Student: The target is DNA-directed RNA polymerase subunit Rpo4 from Candidatus Pacearchaeota: MIKSKEPITLAEVRDICKDKEENEKAKQILSYAKQFSKLKTEDALKLKKELQELGIAKLRALHIVKIIDVMPEDADDVRKIFVDDISLNQDEISKILETVKKYNE

The starting nanobody, numbered sequentially along its chain, is: QVQLVESGGGLVQAGGSLRLSCAASGSIGSDYIMGWYRQAPGKERELVAAIFIDGDDTYYADSVKGRFTISRDNAKNTVYLQMNSLKPEDTAVYYCAALDLEKMMVYWGQGTQVTVSS

Predicted starting complex, target first:
Amino acid sequence: MIKSKEPITLAEVRDICKDKEENEKAKQILSYAKQFSKLKTEDALKLKKELQELGIAKLRALHIVKIIDVMPEDADDVRKIFVDDISLNQDEISKILETVKKYNE
Amino acid sequence: QVQLVESGGGLVQAGGSLRLSCAASGSIGSDYIMGWYRQAPGKERELVAAIFIDGDDTYYADSVKGRFTISRDNAKNTVYLQMNSLKPEDTAVYYCAALDLEKMMVYWGQGTQVTVSS
């Protein structure tokens, strides 16, 4: 019986699938994850924890992983992630961007 | 719906061994990567090991390489985690996991406690 489900970051997927030269499915998935992942897995997981600790009730697990995979640079980037989903206020957007900026070096 | 049934947890002395089992069934079965996560008290849940169902490819976290071995039994759609040279740091709840990398989702079972005493 499944207890829970959670999204997985592209950085984690990349690490699971790398160096699987004889596995065609892993190579297909790796191509996508390698192209679009932005962070080392260690940093992606640290950022995940920090975003969770912001305590923004509107942010669900899917939103947090999307922020990590996209690494938004400004308020418009953040709003695009949540278009047709949730509406964040300026304070919430600023907290997200400040947190992401720590890893955007 | 995927169903995951874990077994094999328990109490063991440091340096000892345990073998965890996970039977998978339902819509996730043979098309997914199967694996094990663990969560120690006060720590984040971490991926420990994974195995691709359609091959022999495996993944191990650095902390368990050389001590843990993941394997599968195709006839039973069951995945095993052989844990050798156990350390107190391996104490955690171990969750069988099905990794759907096309949907980018991980599904966990209810977990089984592993306690390694010094």

Tutor: All structures and binding changes here are computed predictions, not measurements.

Student: What does D31->N + D57->T do?

Tutor: This variant is predicted to bind better and becomes the working design. In CDR1, D31 only grazes target K25, and N31 has no steady contact. In CDR2, T57 keeps aspartate's packing against target K20 and adds packing and a hydrogen bond with N23. That suggests a useful fit, though this variant cannot separate the mutations.

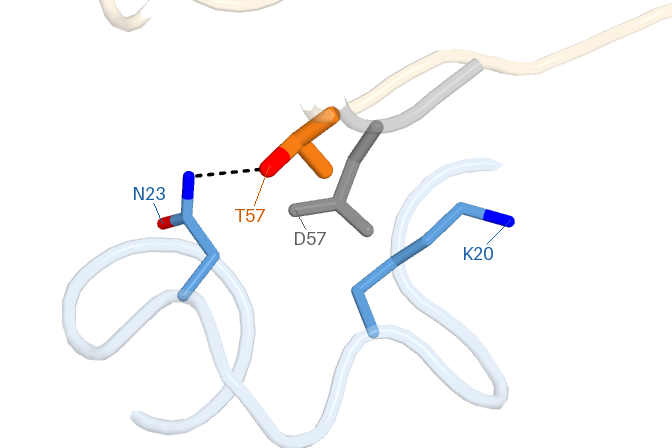
D57->T beside target K20 and N23, with the old side chain gray, the new one orange and target residues blue. These views use one predicted model apiece and draw its polar contacts as dashes; a bond that most other predictions lack is treated as absent in the text.

Student: And T57->D, with N31 kept?

Tutor: It is predicted to weaken binding, so T57 stays. Aspartate still touches target K20 and hydrogen-bonds to N23, but no longer packs against N23. Threonine's methyl group may supply a closer fit.

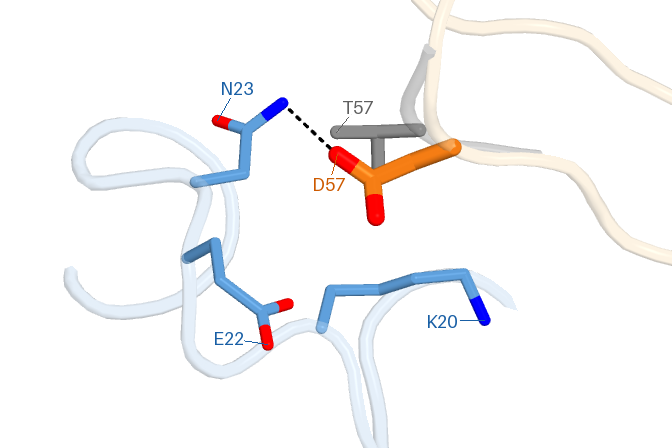
T57->D near target K20, E22 and N23.

Student: What about I28->M in CDR1?

Tutor: Predicted binding is about the same, and I28 stays. Isoleucine merely brushes target I2 and methionine finds no steady partner, so this position seems peripheral.

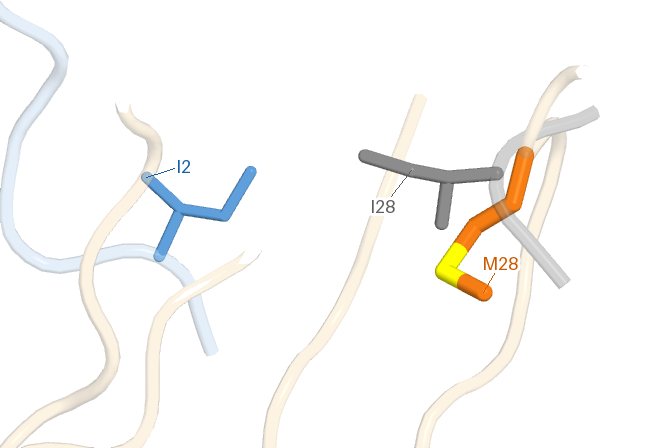
I28->M near target I2.

Student: How does D54->T + V106->P fare?

Tutor: It is computed to be strongly unfavorable, with no reliable bound arrangement, and is dropped. In the working design, CDR2's D54 hydrogen-bonds to target N23, while CDR3's V106 packs against target I8 and pairs backbones with E6. Proline lacks a backbone NH and could disrupt that pairing, but either mutation may be responsible.

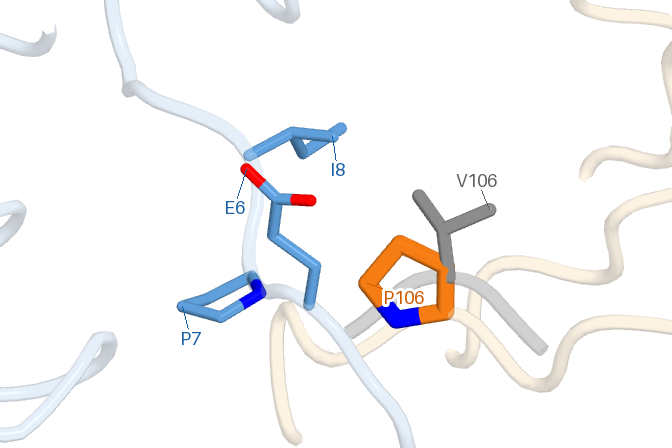
V106->P alongside target E6, P7 and I8.

Student: What happens with M105->Y in CDR3?

Tutor: The variant is predicted to bind worse, so methionine remains. Both side chains lie against target K5, E6 and P7, but other contacts disappear, including binder L101 with target I8. The rigid ring may shift the loop.

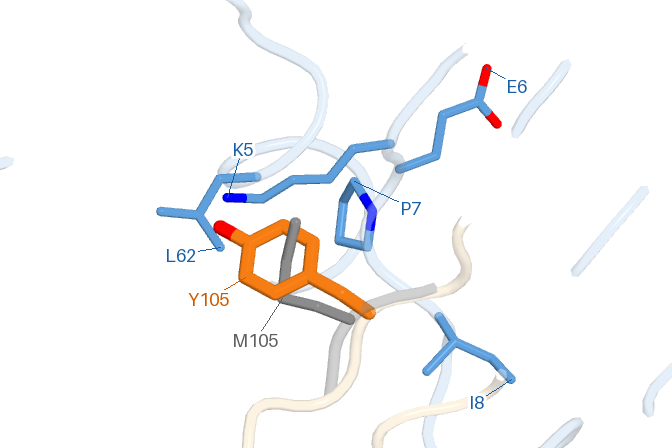
M105->Y with target K5, E6, P7, I8 and L62.

Student: And V106->R?

Tutor: This is predicted to strengthen binding and joins the working design. Arginine preserves valine's backbone bond to target E6 and packing on I8, while adding salt bridges to E6 and E12. Those acidic partners apparently outweigh the like charge of target K48 nearby. Framework E44 also gains a salt bridge to target K49.

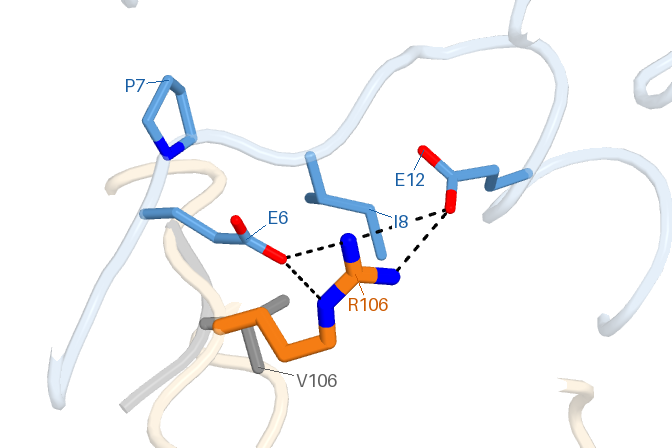
V106->R among target E6, P7, I8 and E12.

Student: What does Y107->T do in CDR3?

Tutor: It is computed to be favorable and is carried forward. Tyrosine rests against target K5, whereas threonine hardly reaches S4 or K5. Elsewhere, binder Y59 gains packing with target K20, and D54's hydrogen bond to target N23 now involves backbone. Less bulk may let the nanobody settle differently, but the local contacts do not explain the gain.

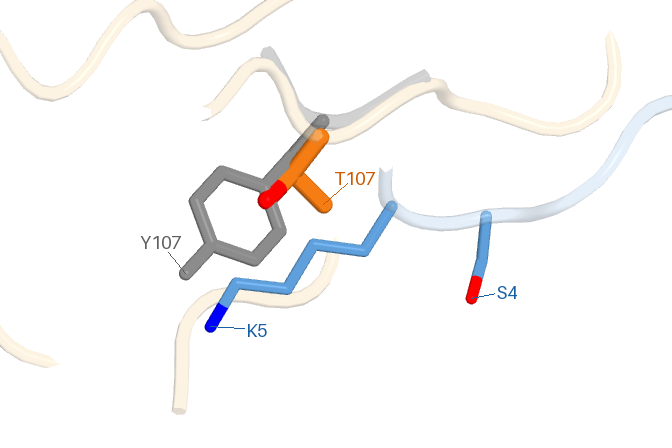
Y107->T beside target S4 and K5.

Student: How about R106->K?

Tutor: It is predicted to bind far worse, and arginine stays. Lysine retains the backbone bond, the packing on target I8 and the salt bridges to E6 and E12, so these contacts leave the large drop unexplained. Binder L101 and M104 do lose target V13 and L10, respectively. Perhaps arginine's broad, flat tip holds the loop in a better position.

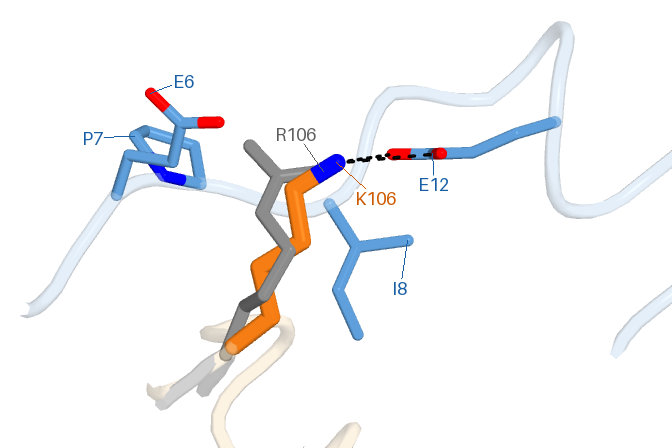
R106->K among target E6, P7, I8 and E12.

Student: And Y59->W in CDR2?

Tutor: The computed effect is roughly neutral, so Y59 is kept. Either ring lies against target I16 and K20, and the larger one finds no new partner.

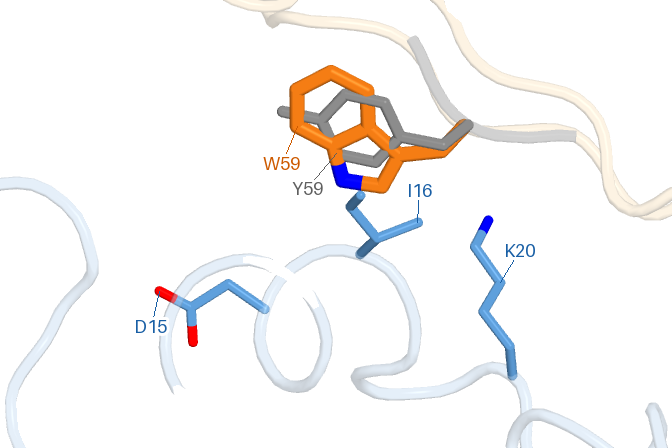
Y59->W near target D15, I16 and K20.

Student: What does M105->Y do with R106 and T107 in place?

Tutor: Here it is predicted to weaken binding greatly and is discarded. Tyrosine again covers target K5, E6 and P7 as methionine does, while binder Y59 loses target K20. The contacts say little about the size of the loss, but both backgrounds suggest that a flexible chain suits this spot.

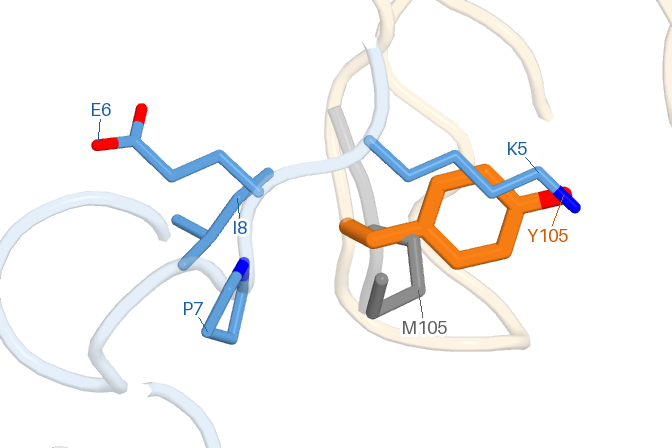
M105->Y against target K5, E6, P7 and I8.

Student: What about N31->E + R106->K?

Tutor: The pair is computed to be highly unfavorable, and neither is kept. In the current working design N31 hydrogen-bonds to target K25, but E31 makes no lasting contact despite its complementary charge. K106 keeps its backbone bond yet lacks arginine's salt bridges to target E6 and E12. Lysine alone is already very costly in the predictions, so glutamate's share is unclear.

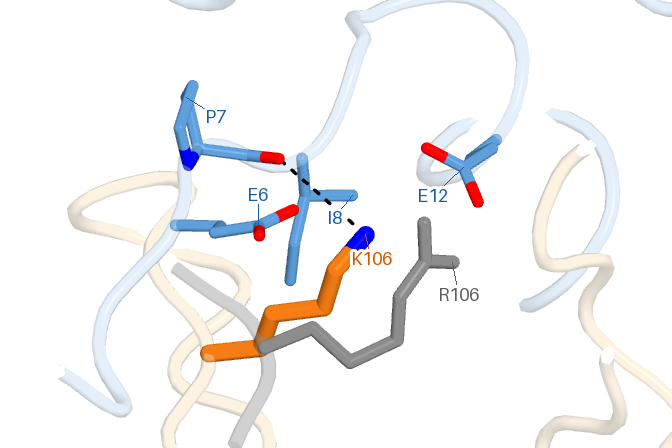
R106->K with target E6, P7, I8 and E12.

Student: And R106->N?

Tutor: This variant is predicted to bind much worse, so R106 remains. Asparagine keeps only the backbone bond to target E6, losing the salt bridges and the packing on I8. Framework W108 also loses target E6. A short, neutral side chain seems unable to replace arginine's reach and charge.

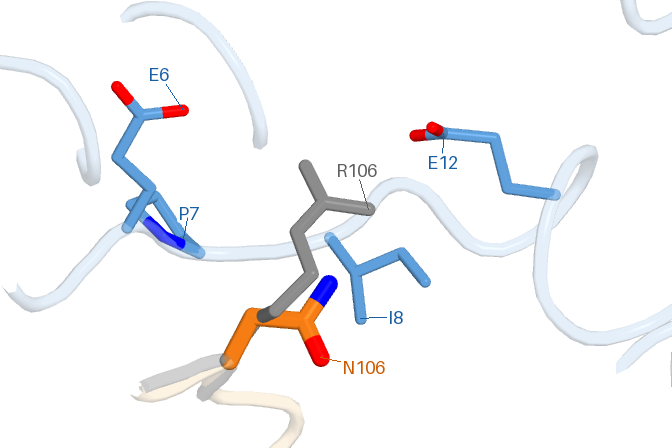
R106->N beside target E6, P7, I8 and E12.

Student: How does T57->N + L99->W fare?

Tutor: It is predicted to weaken binding severely and is set aside. The working design has T57 against target K20 and N23, and CDR3's L99 against target I8. The variant has no dependable modelled placement, so I cannot describe new contacts or apportion the loss.

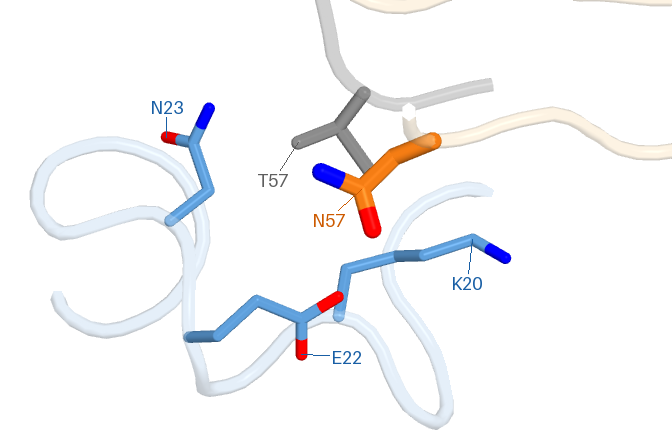
T57->N near target K20, E22 and N23.

Student: What about L99->W alone?

Tutor: It is computed to be very unfavorable, so leucine stays. Tryptophan keeps target I8 and also reaches I16, but binder N31 loses its bond to target K25, and binder Y59 leaves K20. The large ring may wedge the surfaces apart. It could account for the preceding result, leaving N57's effect unknown.

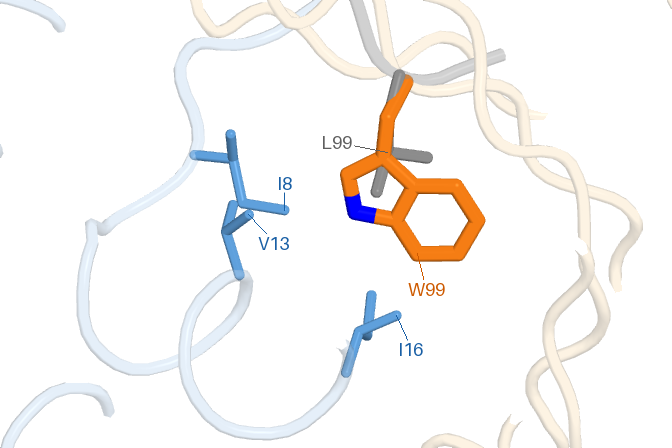
L99->W among target I8, V13 and I16.

Student: And F52->T in CDR2?

Tutor: It is predicted to bind far worse, and F52 is retained. Phenylalanine nestles against target I16, C17, N23 and A26, whereas the threonine variant yields no trustworthy complex. A small polar side chain probably cannot fill this largely hydrophobic patch.

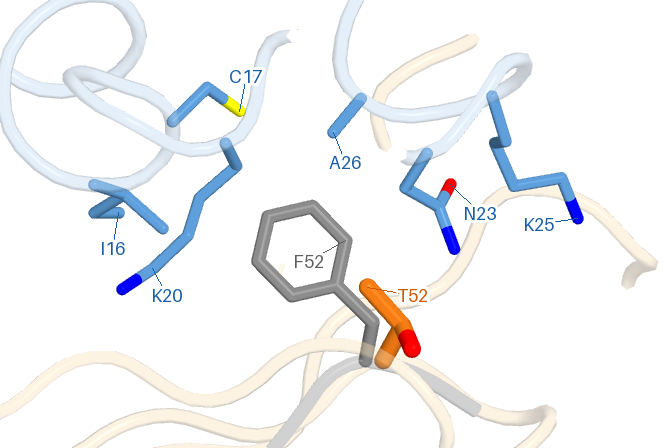
F52->T with target I16, C17, K20, N23, K25 and A26.

Student: What does L101->I do in CDR3?

Tutor: Predicted binding is essentially unchanged, and L101 stays. Leucine touches target V13 and K25, while isoleucine touches I29 instead, apparently an even trade.

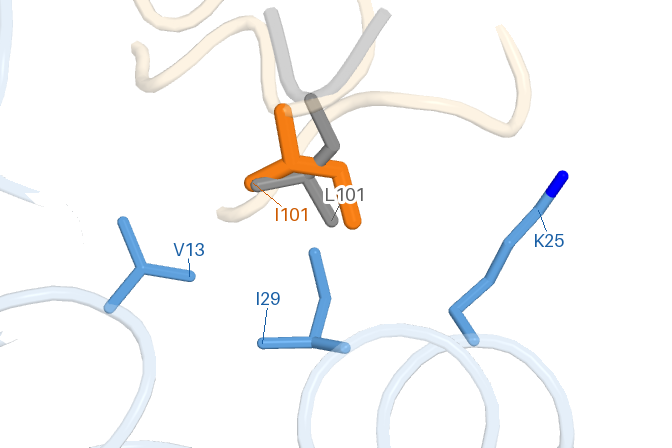
L101->I near target V13, K25 and I29.

Student: And T58->I in CDR2?

Tutor: It is predicted to weaken binding sharply and is not adopted. T58 has a backbone hydrogen bond with target K20, which I58 scarcely touches. Binder F52 also loses target C17, and binder N31 loses K25. Since the missing bond at 58 involves backbone, the effect may be indirect, through the shape of CDR2.

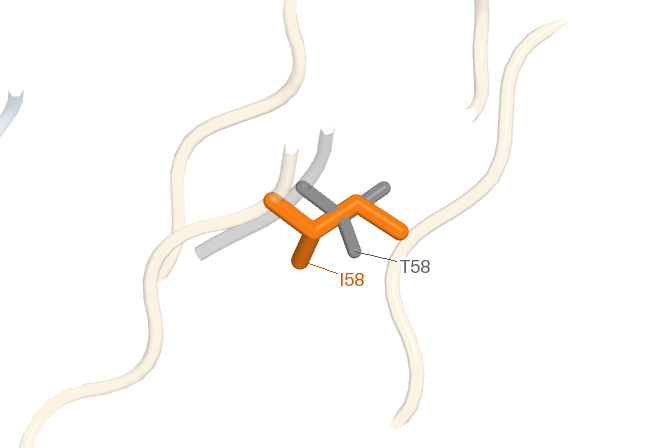
T58->I, with no target residue close enough to be drawn.

Student: Which design comes out best overall?

Tutor: The one carrying D31->N + D57->T + V106->R + Y107->T. It has a confidently modelled interface and is predicted to bind far better than the start: QVQLVESGGGLVQAGGSLRLSCAASGSIGSNYIMGWYRQAPGKERELVAAIFIDGDTTYYADSVKGRFTISRDNAKNTVYLQMNSLKPEDTAVYYCAALDLEKMMRTWGQGTQVTVSS

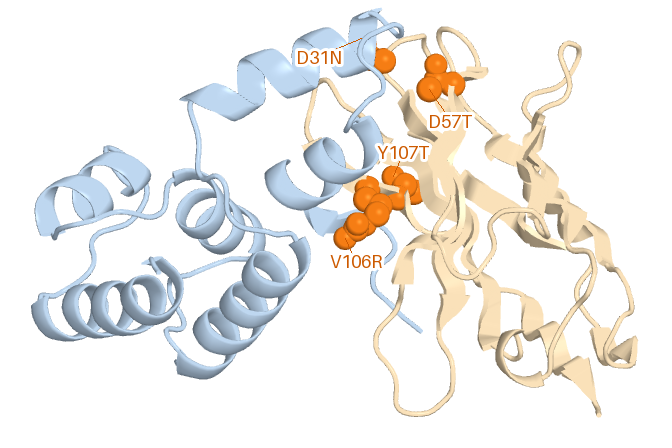
The final complex, with the target pale blue, the binder pale orange and side chains that differ from the start as orange spheres.

Student: What does this target want from a binder?

Tutor: The predictions favor backbone pairing along its N-terminal stretch, with binder M104, R106 and W108 bonding to target I8, E6 and S4. They favor arginine at 106 to meet target E6 and E12, flexible methionine at 105, leucine at 99, and small threonine over tyrosine at 107.

Against the target's helical surface and adjoining loop, they favor aromatic F52 on I16, C17 and A26, and threonines at 57 and 58 by K20 and N23. Binder position 59 accepts tyrosine or tryptophan, and 101 accepts leucine or isoleucine.

They disfavor bulky rings at 99 and 105, threonine at 52, aspartate at 57, isoleucine at 58, and lysine or asparagine at 106. Proline at 106 is suspect too, though it appears only with another mutation. Neither matching a charge nor adding a contact guarantees better predicted binding.